The target is the bacterial ATP synthase epsilon chain.

Target sequence: MAQSQQLTLSVVTPESSIVTDVAVESIILPGEEGQLTILPGHINFITPLRPGTFAYKVGGEFQIAFLSGGFAQVFNGNVSVLAETLDMAQDLDLAATELSVAEYKRELEALKVGTAEYSALVEKRDFALAKIRTAQKKIH

Starting minibinder sequence: DDDDDDVILAPMKQFLKNVLQILDEAEKDDDDDVFVKVNPDELESVIKELEELIESDDDEDPSDFLKKAIKLIRKIL

Predicted complex (target, then binder):
């Protein structure tokens, strides 16, 4: 009679379906208001996603990726993630990304705070910093 | 491989159909869920645009579809 609750995950990008209806133990999403953890039994919701670490646990192990943006929903125990891009953590080039951050920091010193150019470069730096956190597999 | 758009768009459209059902449930329920607190003035407009996007041509570019969907969802959250 009683059913254990099951959490499934599907992830789609414009390029491909990354995973489809995979049973998972938990999901970590980079919500705009902070990190979200989805467990079996989670209520229905919708959220936009910010650039950051996306992770899901299968067989006791986390699969960890960088997600550039998109949205997620929970619908009756099925989690669907529509991502603009997704890169697995092991495929991220940590050293190259760290060099990019150093270069962005130098360029910011030459720009006037409050300009559109300054703000755009801050976004590039923060995007790269989020990639670094993902490549280091820091999920808490 | 020239039909990959159908494989991608169908699940995206299903996701949007589920979004519409979640929004309908939120309108009828006073619970304080993080994702059910929406602007009622924009909700009607966004629902209509989501319905139009779901019914769009199946050969629409999935990247354009996703960008439109994200933009609409951001209007209500």
């Amino acid at each position: 009679m009683a059913q254990s609750q099951q959490l499934t995950l599907s992830v789609v990008t414009p390029e491909s379906s990354i995973v489809t209806d995979v049973a998972v133990e938990s999901i970590i999403l980079p919500g705009e208001e902070g990190q979200l953890t989805i467990l079996p039994g989670h209520i229905n919701f919708i959220t936009p996603l910010r650039p950051g670490t996306f992770a899901y646990k299968v067989g006791g192990e986390f699969q960890i990726a960088f997600l550039s943006g998109g949205f997620a929903q929970v619908f009756n125990g099925n989690v669907s993630v529509l991502a603009e891009t997704l890169d697995m953590a092991q495929d991220l080039d940590l050293a190259a990304t760290e060099l990019s951050v150093a270069e962005y920091k130098r360029e910011l010193e030459a720009l006037k705070v409050g300009t559109a150019e300054y703000s755009a470069l801050v976004e590039k730096r923060d995007f790269a910093l989020a990639k670094i956190r993902t490549a280091q597999k820091k999920i808490h | 491989d020239d039909d990959d758009d159908d494989v991608i768009l169908a699940p995206m459209k299903q996701f949007l159909k589920n979004v519409l059902q979640i929004l309908d449930e939120a309108e009828k329920d006073d619970d304080d869920d993080v994702f059910v607190k929406v602007n009622p003035d924009e909700l009607e407009s966004v629902i209509k645009e989501l319905e139009e996007l779901i019914e769009s041509d199946d050969d629409e570019d999935p990247s354009d579809f996703l960008k439109k969907a994200i933009k609409l969802i951001r209007k209500i959250l």

Every structure and binding outcome here is computed, and none has been measured.

The variant with tyrosine in place of the binder's Asp33 is predicted to preserve affinity. Either side chain only grazes the target's Ile43 and Asn44 from this loop, so the ring finds little to cover. The starting design remains the incumbent, the best so far and the basis for each new variant.

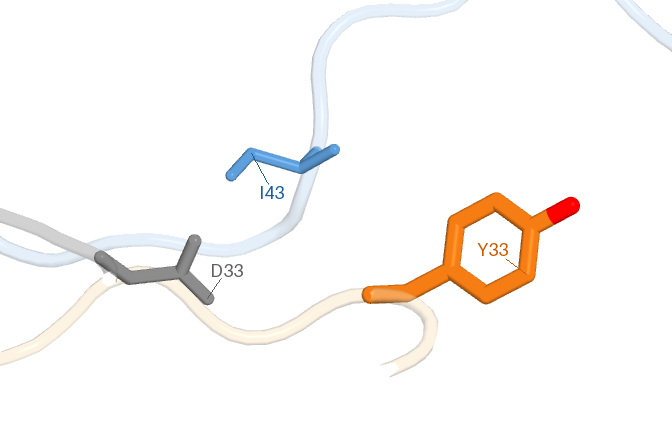
Tyrosine in place of Asp33 near target Ile43, with the old binder overlaid on the new pose, the old side chain gray, the new one orange and the target blue. Here and below, any dashes link polar atoms that lie close in one sampled model; the text follows the consensus of the predictions, so the two can differ.

With isoleucine in place of Val38, the modelled grip neither tightens nor loosens. Neither residue keeps a contact with the target from this loop, and valine stays.

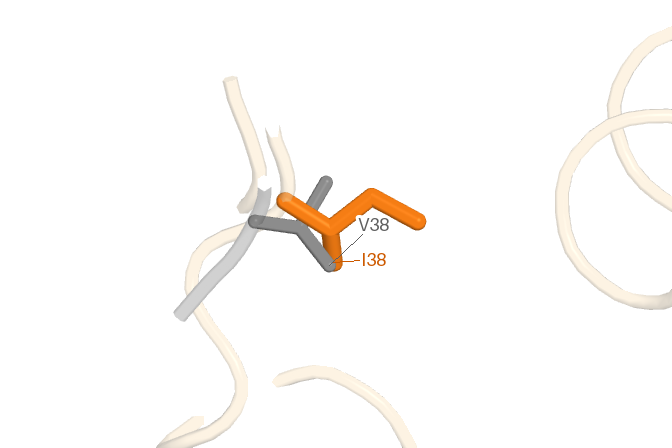
Isoleucine in place of Val38, with no target residue close enough to draw.

For aspartate in place of Phe35, predicted affinity stays level with the incumbent's. The loop phenylalanine only brushes the target's Phe45 and Ile46. Aspartate rests against Ile43 and Phe45 and forms a backbone-to-backbone hydrogen bond with Asn44, while the binder's Val36 gains Phe45 and Ile46. These additions bring no evident benefit, and the replacement is not kept.

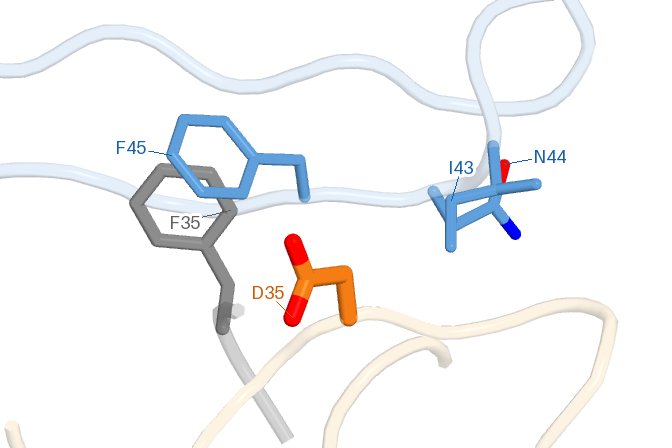
Aspartate in place of Phe35 beside target Ile43, Asn44 and Phe45, with the old binder overlaid on the new pose.

Glycine in place of Asp29 has essentially no effect on predicted binding. This loop position makes no lasting target contact before or after, and the incumbent stands.

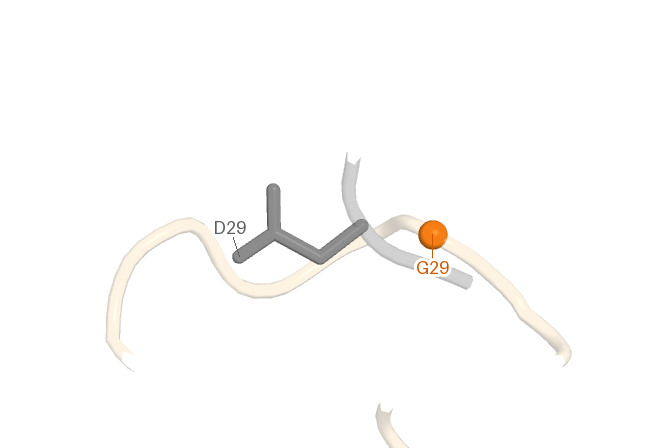
Glycine in place of Asp29, with no target residue within drawing range.

The variant with isoleucine in place of Gln21, glycine in place of Asp33 and alanine in place of Leu66 is predicted to be affinity-preserving. In helix 1, isoleucine meets the target's Phe75 as glutamine does, while the loop glycine skims only Ile43. In helix 3, the small alanine keeps the target's Pro14 but gives up Leu82 and Glu84. The binder's Pro62 and Ser63 leave Pro14, and its Arg74 switches its salt bridge from the target's Glu32 to Glu84. Losses and gains may offset each other, and nothing is carried forward.

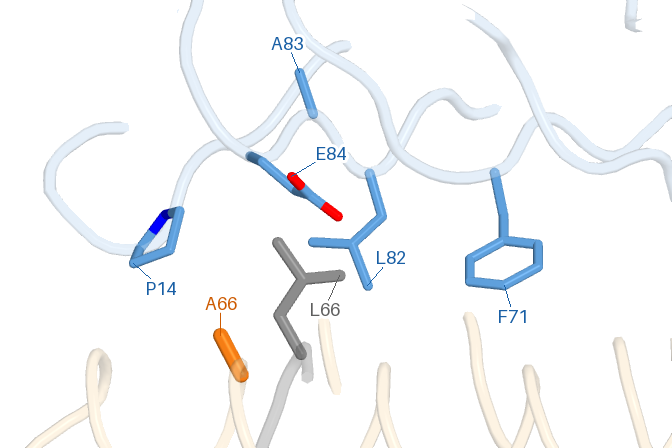
Alanine in place of Leu66, with target Pro14, Phe71, Leu82, Ala83 and Glu84.

With leucine in place of both Gln21 and Ile22, and tyrosine in place of Pro62, the predicted grip loosens sharply. The variant has no reliable pose and is discarded. In the incumbent, Gln21 lies against the target's Phe75, Ile22 against Ile46 and Phe75, and Pro62 against Pro14. Altered side-chain shapes could disturb either patch, but no single replacement can be blamed.

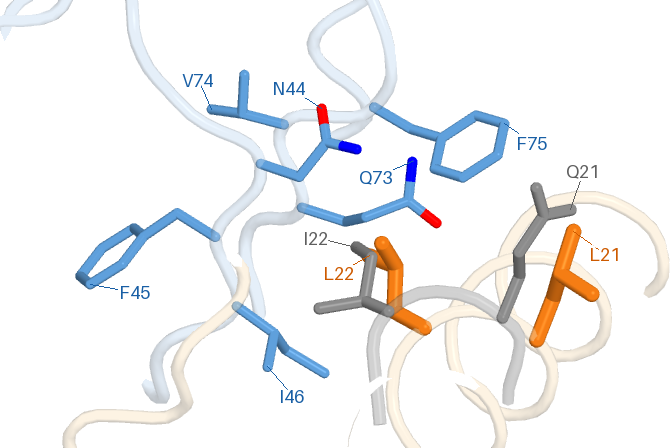
Leucine in place of Gln21 and Ile22, with target Asn44 to Ile46 and Gln73 to Phe75.

For phenylalanine in place of Ile70, predicted affinity improves greatly. From helix 3, isoleucine contacts the target's Phe71 and Glu84, whereas phenylalanine contacts Gly70, Phe71 and Leu82. The larger ring probably fills the space beside a glycine, which has no side chain, and buries hydrophobic surface against the other two residues. This variant becomes the incumbent.

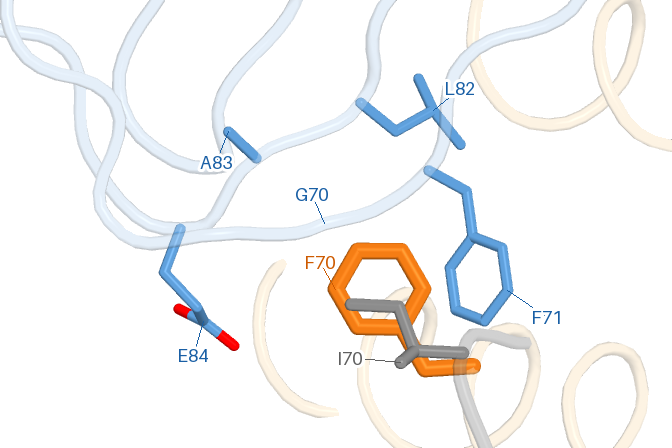
Phenylalanine in place of Ile70, with target Gly70, Phe71 and Leu82 to Glu84.

Leucine in place of Ile22, lysine in place of Leu66 and glutamate in place of Ile73 together greatly reduce predicted binding. No dependable pose emerges, and the incumbent stays. Its Leu66 covers the target's Pro14 and Leu82, and its Ile73 covers Phe71, so burying charges there is plausibly costly. However, Leu22 also appears in the earlier variant that lacks a pose, and it may contribute.

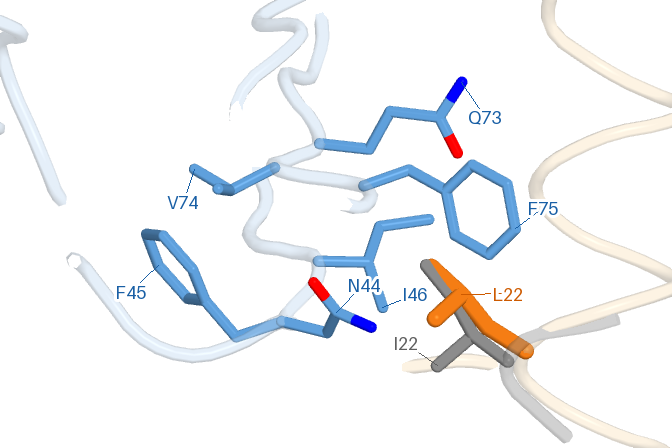
Leucine in place of Ile22, with target Asn44 to Ile46 and Gln73 to Phe75.

The variant with phenylalanine in place of Met12 is predicted to lower affinity. Methionine in helix 1 touches the target's Val12 and Pro14. The ring adds Thr13 and Leu82, but the binder's Ile8 loses Pro14 and Ser16. In this setting the rigid ring may gain contacts at its neighbour's expense, and methionine stays.

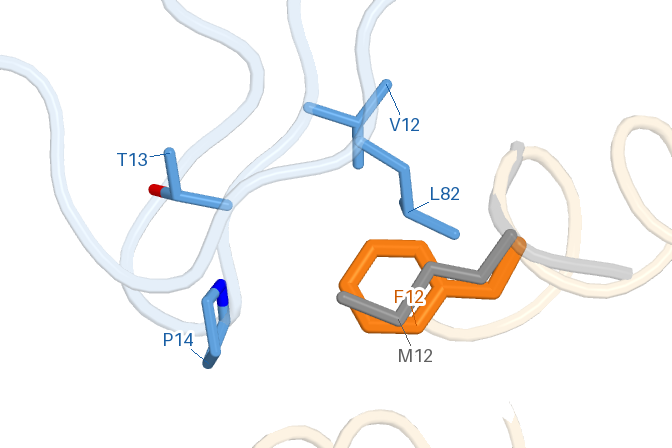
Phenylalanine in place of Met12, with target Val12, Thr13, Pro14 and Leu82.

With serine in place of Glu25, the computed grip is about as firm as before. The short serine in helix 1 loses glutamate's hydrogen bond to the target's Asn44, which suggests that this bond contributes little. The incumbent is unchanged.

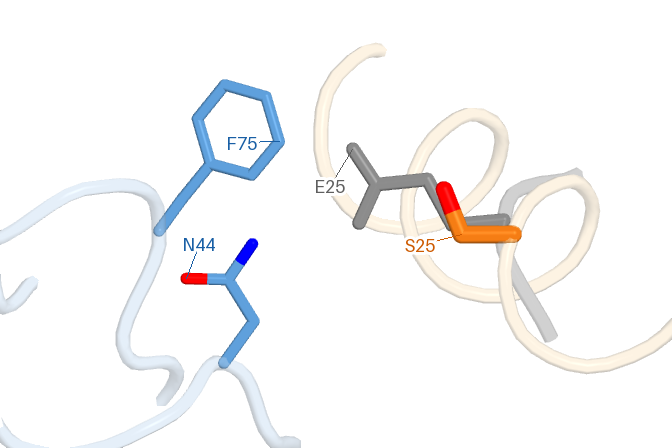
Serine in place of Glu25, with target Asn44 and Phe75.

For phenylalanine in place of Ile8, aspartate in place of Pro62 and tyrosine in place of Phe70, predicted affinity declines steeply. Phe8 keeps the target's Pro14 but loses Ser16, while Asp62 and the binder's Met12 and Ser63 all lose Pro14. Tyr70 retains the target's Gly70 and Phe71 but not Leu82. Its hydroxyl may suit this nonpolar site poorly, although the thinner packing around Pro14 could matter as much. None of these replacements is kept.

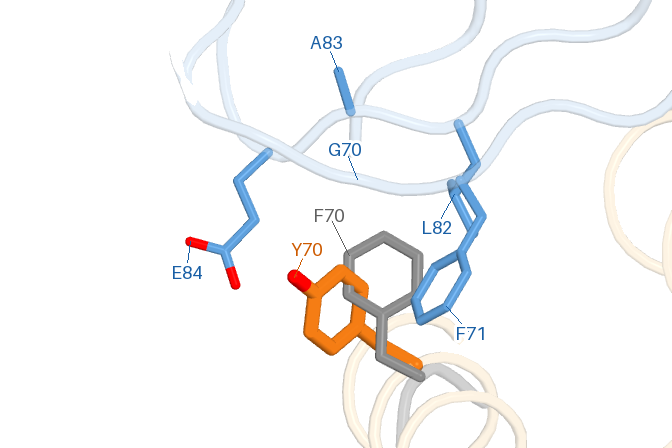
Tyrosine in place of Phe70, with target Gly70, Phe71 and Leu82 to Glu84.

Valine in place of Phe70 greatly weakens predicted binding. It touches the target's Gly70 and Phe71 but falls short of Leu82, and the binder's Phe15 and Asn18 lose their hydrogen bonds to the target's Gln73. New contacts from the binder's Met12 to Leu82 and Arg74 to Pro48 do not compensate. Isoleucine, tyrosine and valine all miss Leu82 here, which suggests that reaching it is part of phenylalanine's advantage. Phe70 stays.

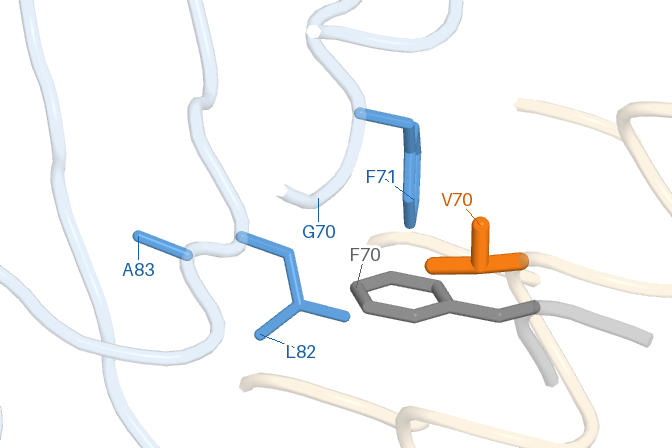
Valine in place of Phe70, with target Gly70, Phe71, Leu82 and Ala83.

The variant with leucine in place of Phe15, isoleucine in place of Ser63 and lysine in place of Ile73 is predicted to lower affinity severely. Its pose cannot be assigned with confidence, and it is dropped. The incumbent's Phe15 spans the target's Phe71, Ala72, Gln73, Ser80 and Leu82, a strand surface that leucine may be too small to cover. The variant also adds bulk beside the target's Pro14 and a charge beside Phe71, so the cause is unresolved.

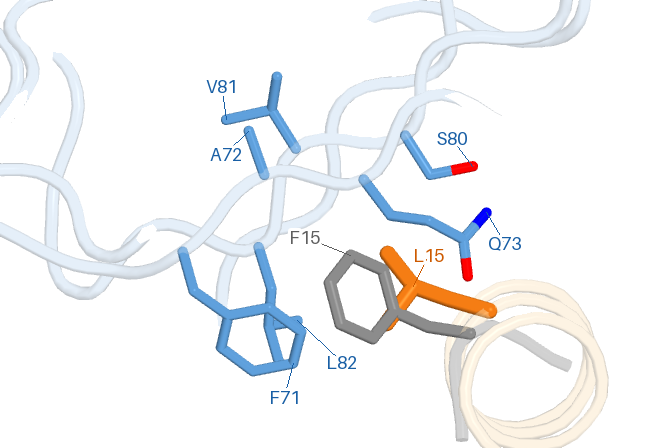
Leucine in place of Phe15, with target Phe71 to Gln73 and Ser80 to Leu82.

With isoleucine in place of Met12, tryptophan in place of Phe15 and histidine in place of Leu66, the modelled grip loosens. Ile12 trades the target's Pro14 for Leu82. Trp15 loses Ala72 but hydrogen-bonds to the backbone of Ser80, and His66 loses Glu84 but bonds to the backbone of Ala83. The binder's Leu77 gains Pro48, while its Ile8 and Pro62 leave Pro14 and Ile8 also leaves Ser16. The lost packing may outweigh the new hydrogen bonds, and the incumbent holds.

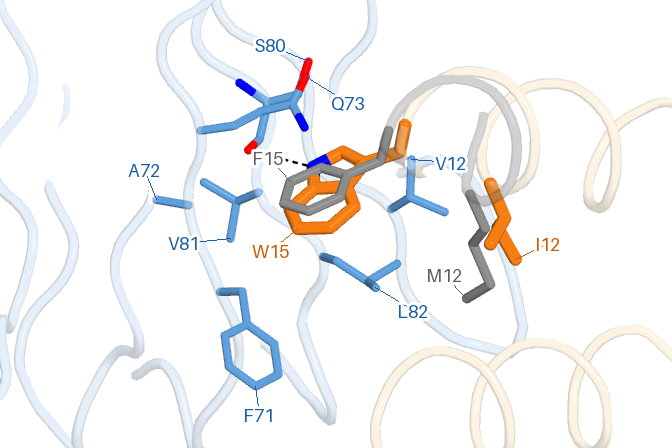
Isoleucine in place of Met12 and tryptophan in place of Phe15, with target Val12, Phe71 to Gln73 and Ser80 to Leu82.

For alanine in place of Pro11, phenylalanine in place of Met12 and leucine in place of Ile73, predicted affinity improves. Ala11 keeps the target's Val12, and Leu73 keeps Phe71. Phe12 again adds Thr13 and Leu82, but this time the binder's Ile8 holds its contacts. Because Phe12 alone is unfavorable, the gain depends on one or both accompanying replacements. Removing proline may let helix 1 accommodate the ring, although no variant isolates that effect. All three pass into the new incumbent.

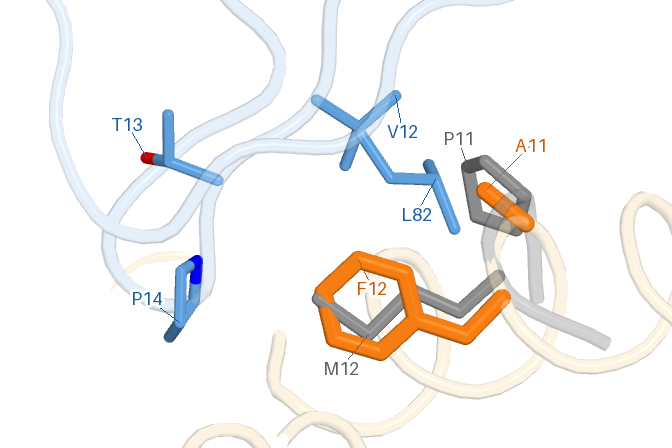
Alanine in place of Pro11 and phenylalanine in place of Met12, with target Val12, Thr13, Pro14 and Leu82.

Glycine in place of Asp33 leaves predicted binding essentially unchanged. A backbone-to-backbone hydrogen bond with the target's Asn44 replaces glancing contacts with Ile43 and Asn44. As at position 35, such a bond brings no clear gain, and aspartate stays.

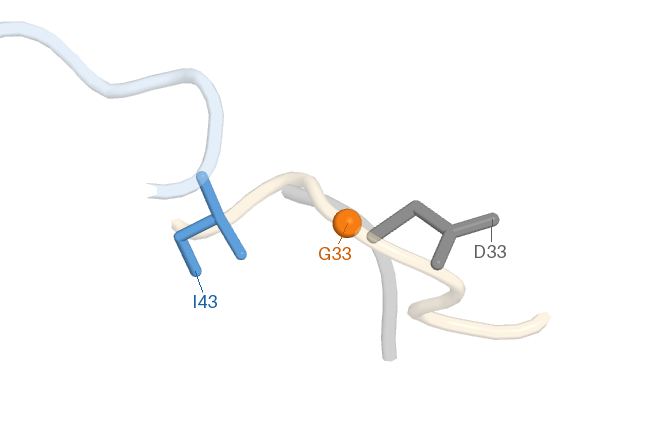
Glycine in place of Asp33, near target Ile43.

The best design overall carries Ala11, Phe12, Phe70 and Leu73. It has a confidently modelled interface and is predicted to bind far better than the starting design.

Final sequence: DDDDDDVILAAFKQFLKNVLQILDEAEKDDDDDVFVKVNPDELESVIKELEELIESDDDEDPSDFLKKAFKLLRKIL

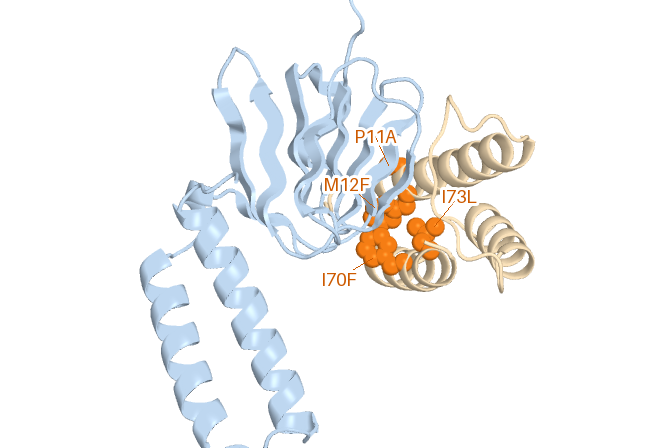
The final complex, with the target pale blue, the binder pale orange and the side chains that differ from the start as orange spheres.

The predictions favor hydrophobic packing from helices 1 and 3 onto the target's strands around Phe71 and Leu82 and its loop at Pro14. The clearest preference is for phenylalanine at binder position 70, reaching the target's Gly70, Phe71 and Leu82. Phenylalanine at 12 is favored only in combination, here with Ala11 and Leu73. On the less direct evidence of combined replacements, the predictions also favor keeping the binder's Phe15 across the strands, Ile8 and Leu66 against Pro14, Ile22 against Ile46 and Phe75, and an aliphatic residue at 73 against Phe71.

They argue against a small side chain at 70 and, more tentatively, against tyrosine there, charges at 66 or 73, and changes that pull Ile8 away from the target's Pro14 and Ser16. The replacements tried at binder positions 25, 29, 33, 35 and 38 make little predicted difference, even when they add or remove a hydrogen bond.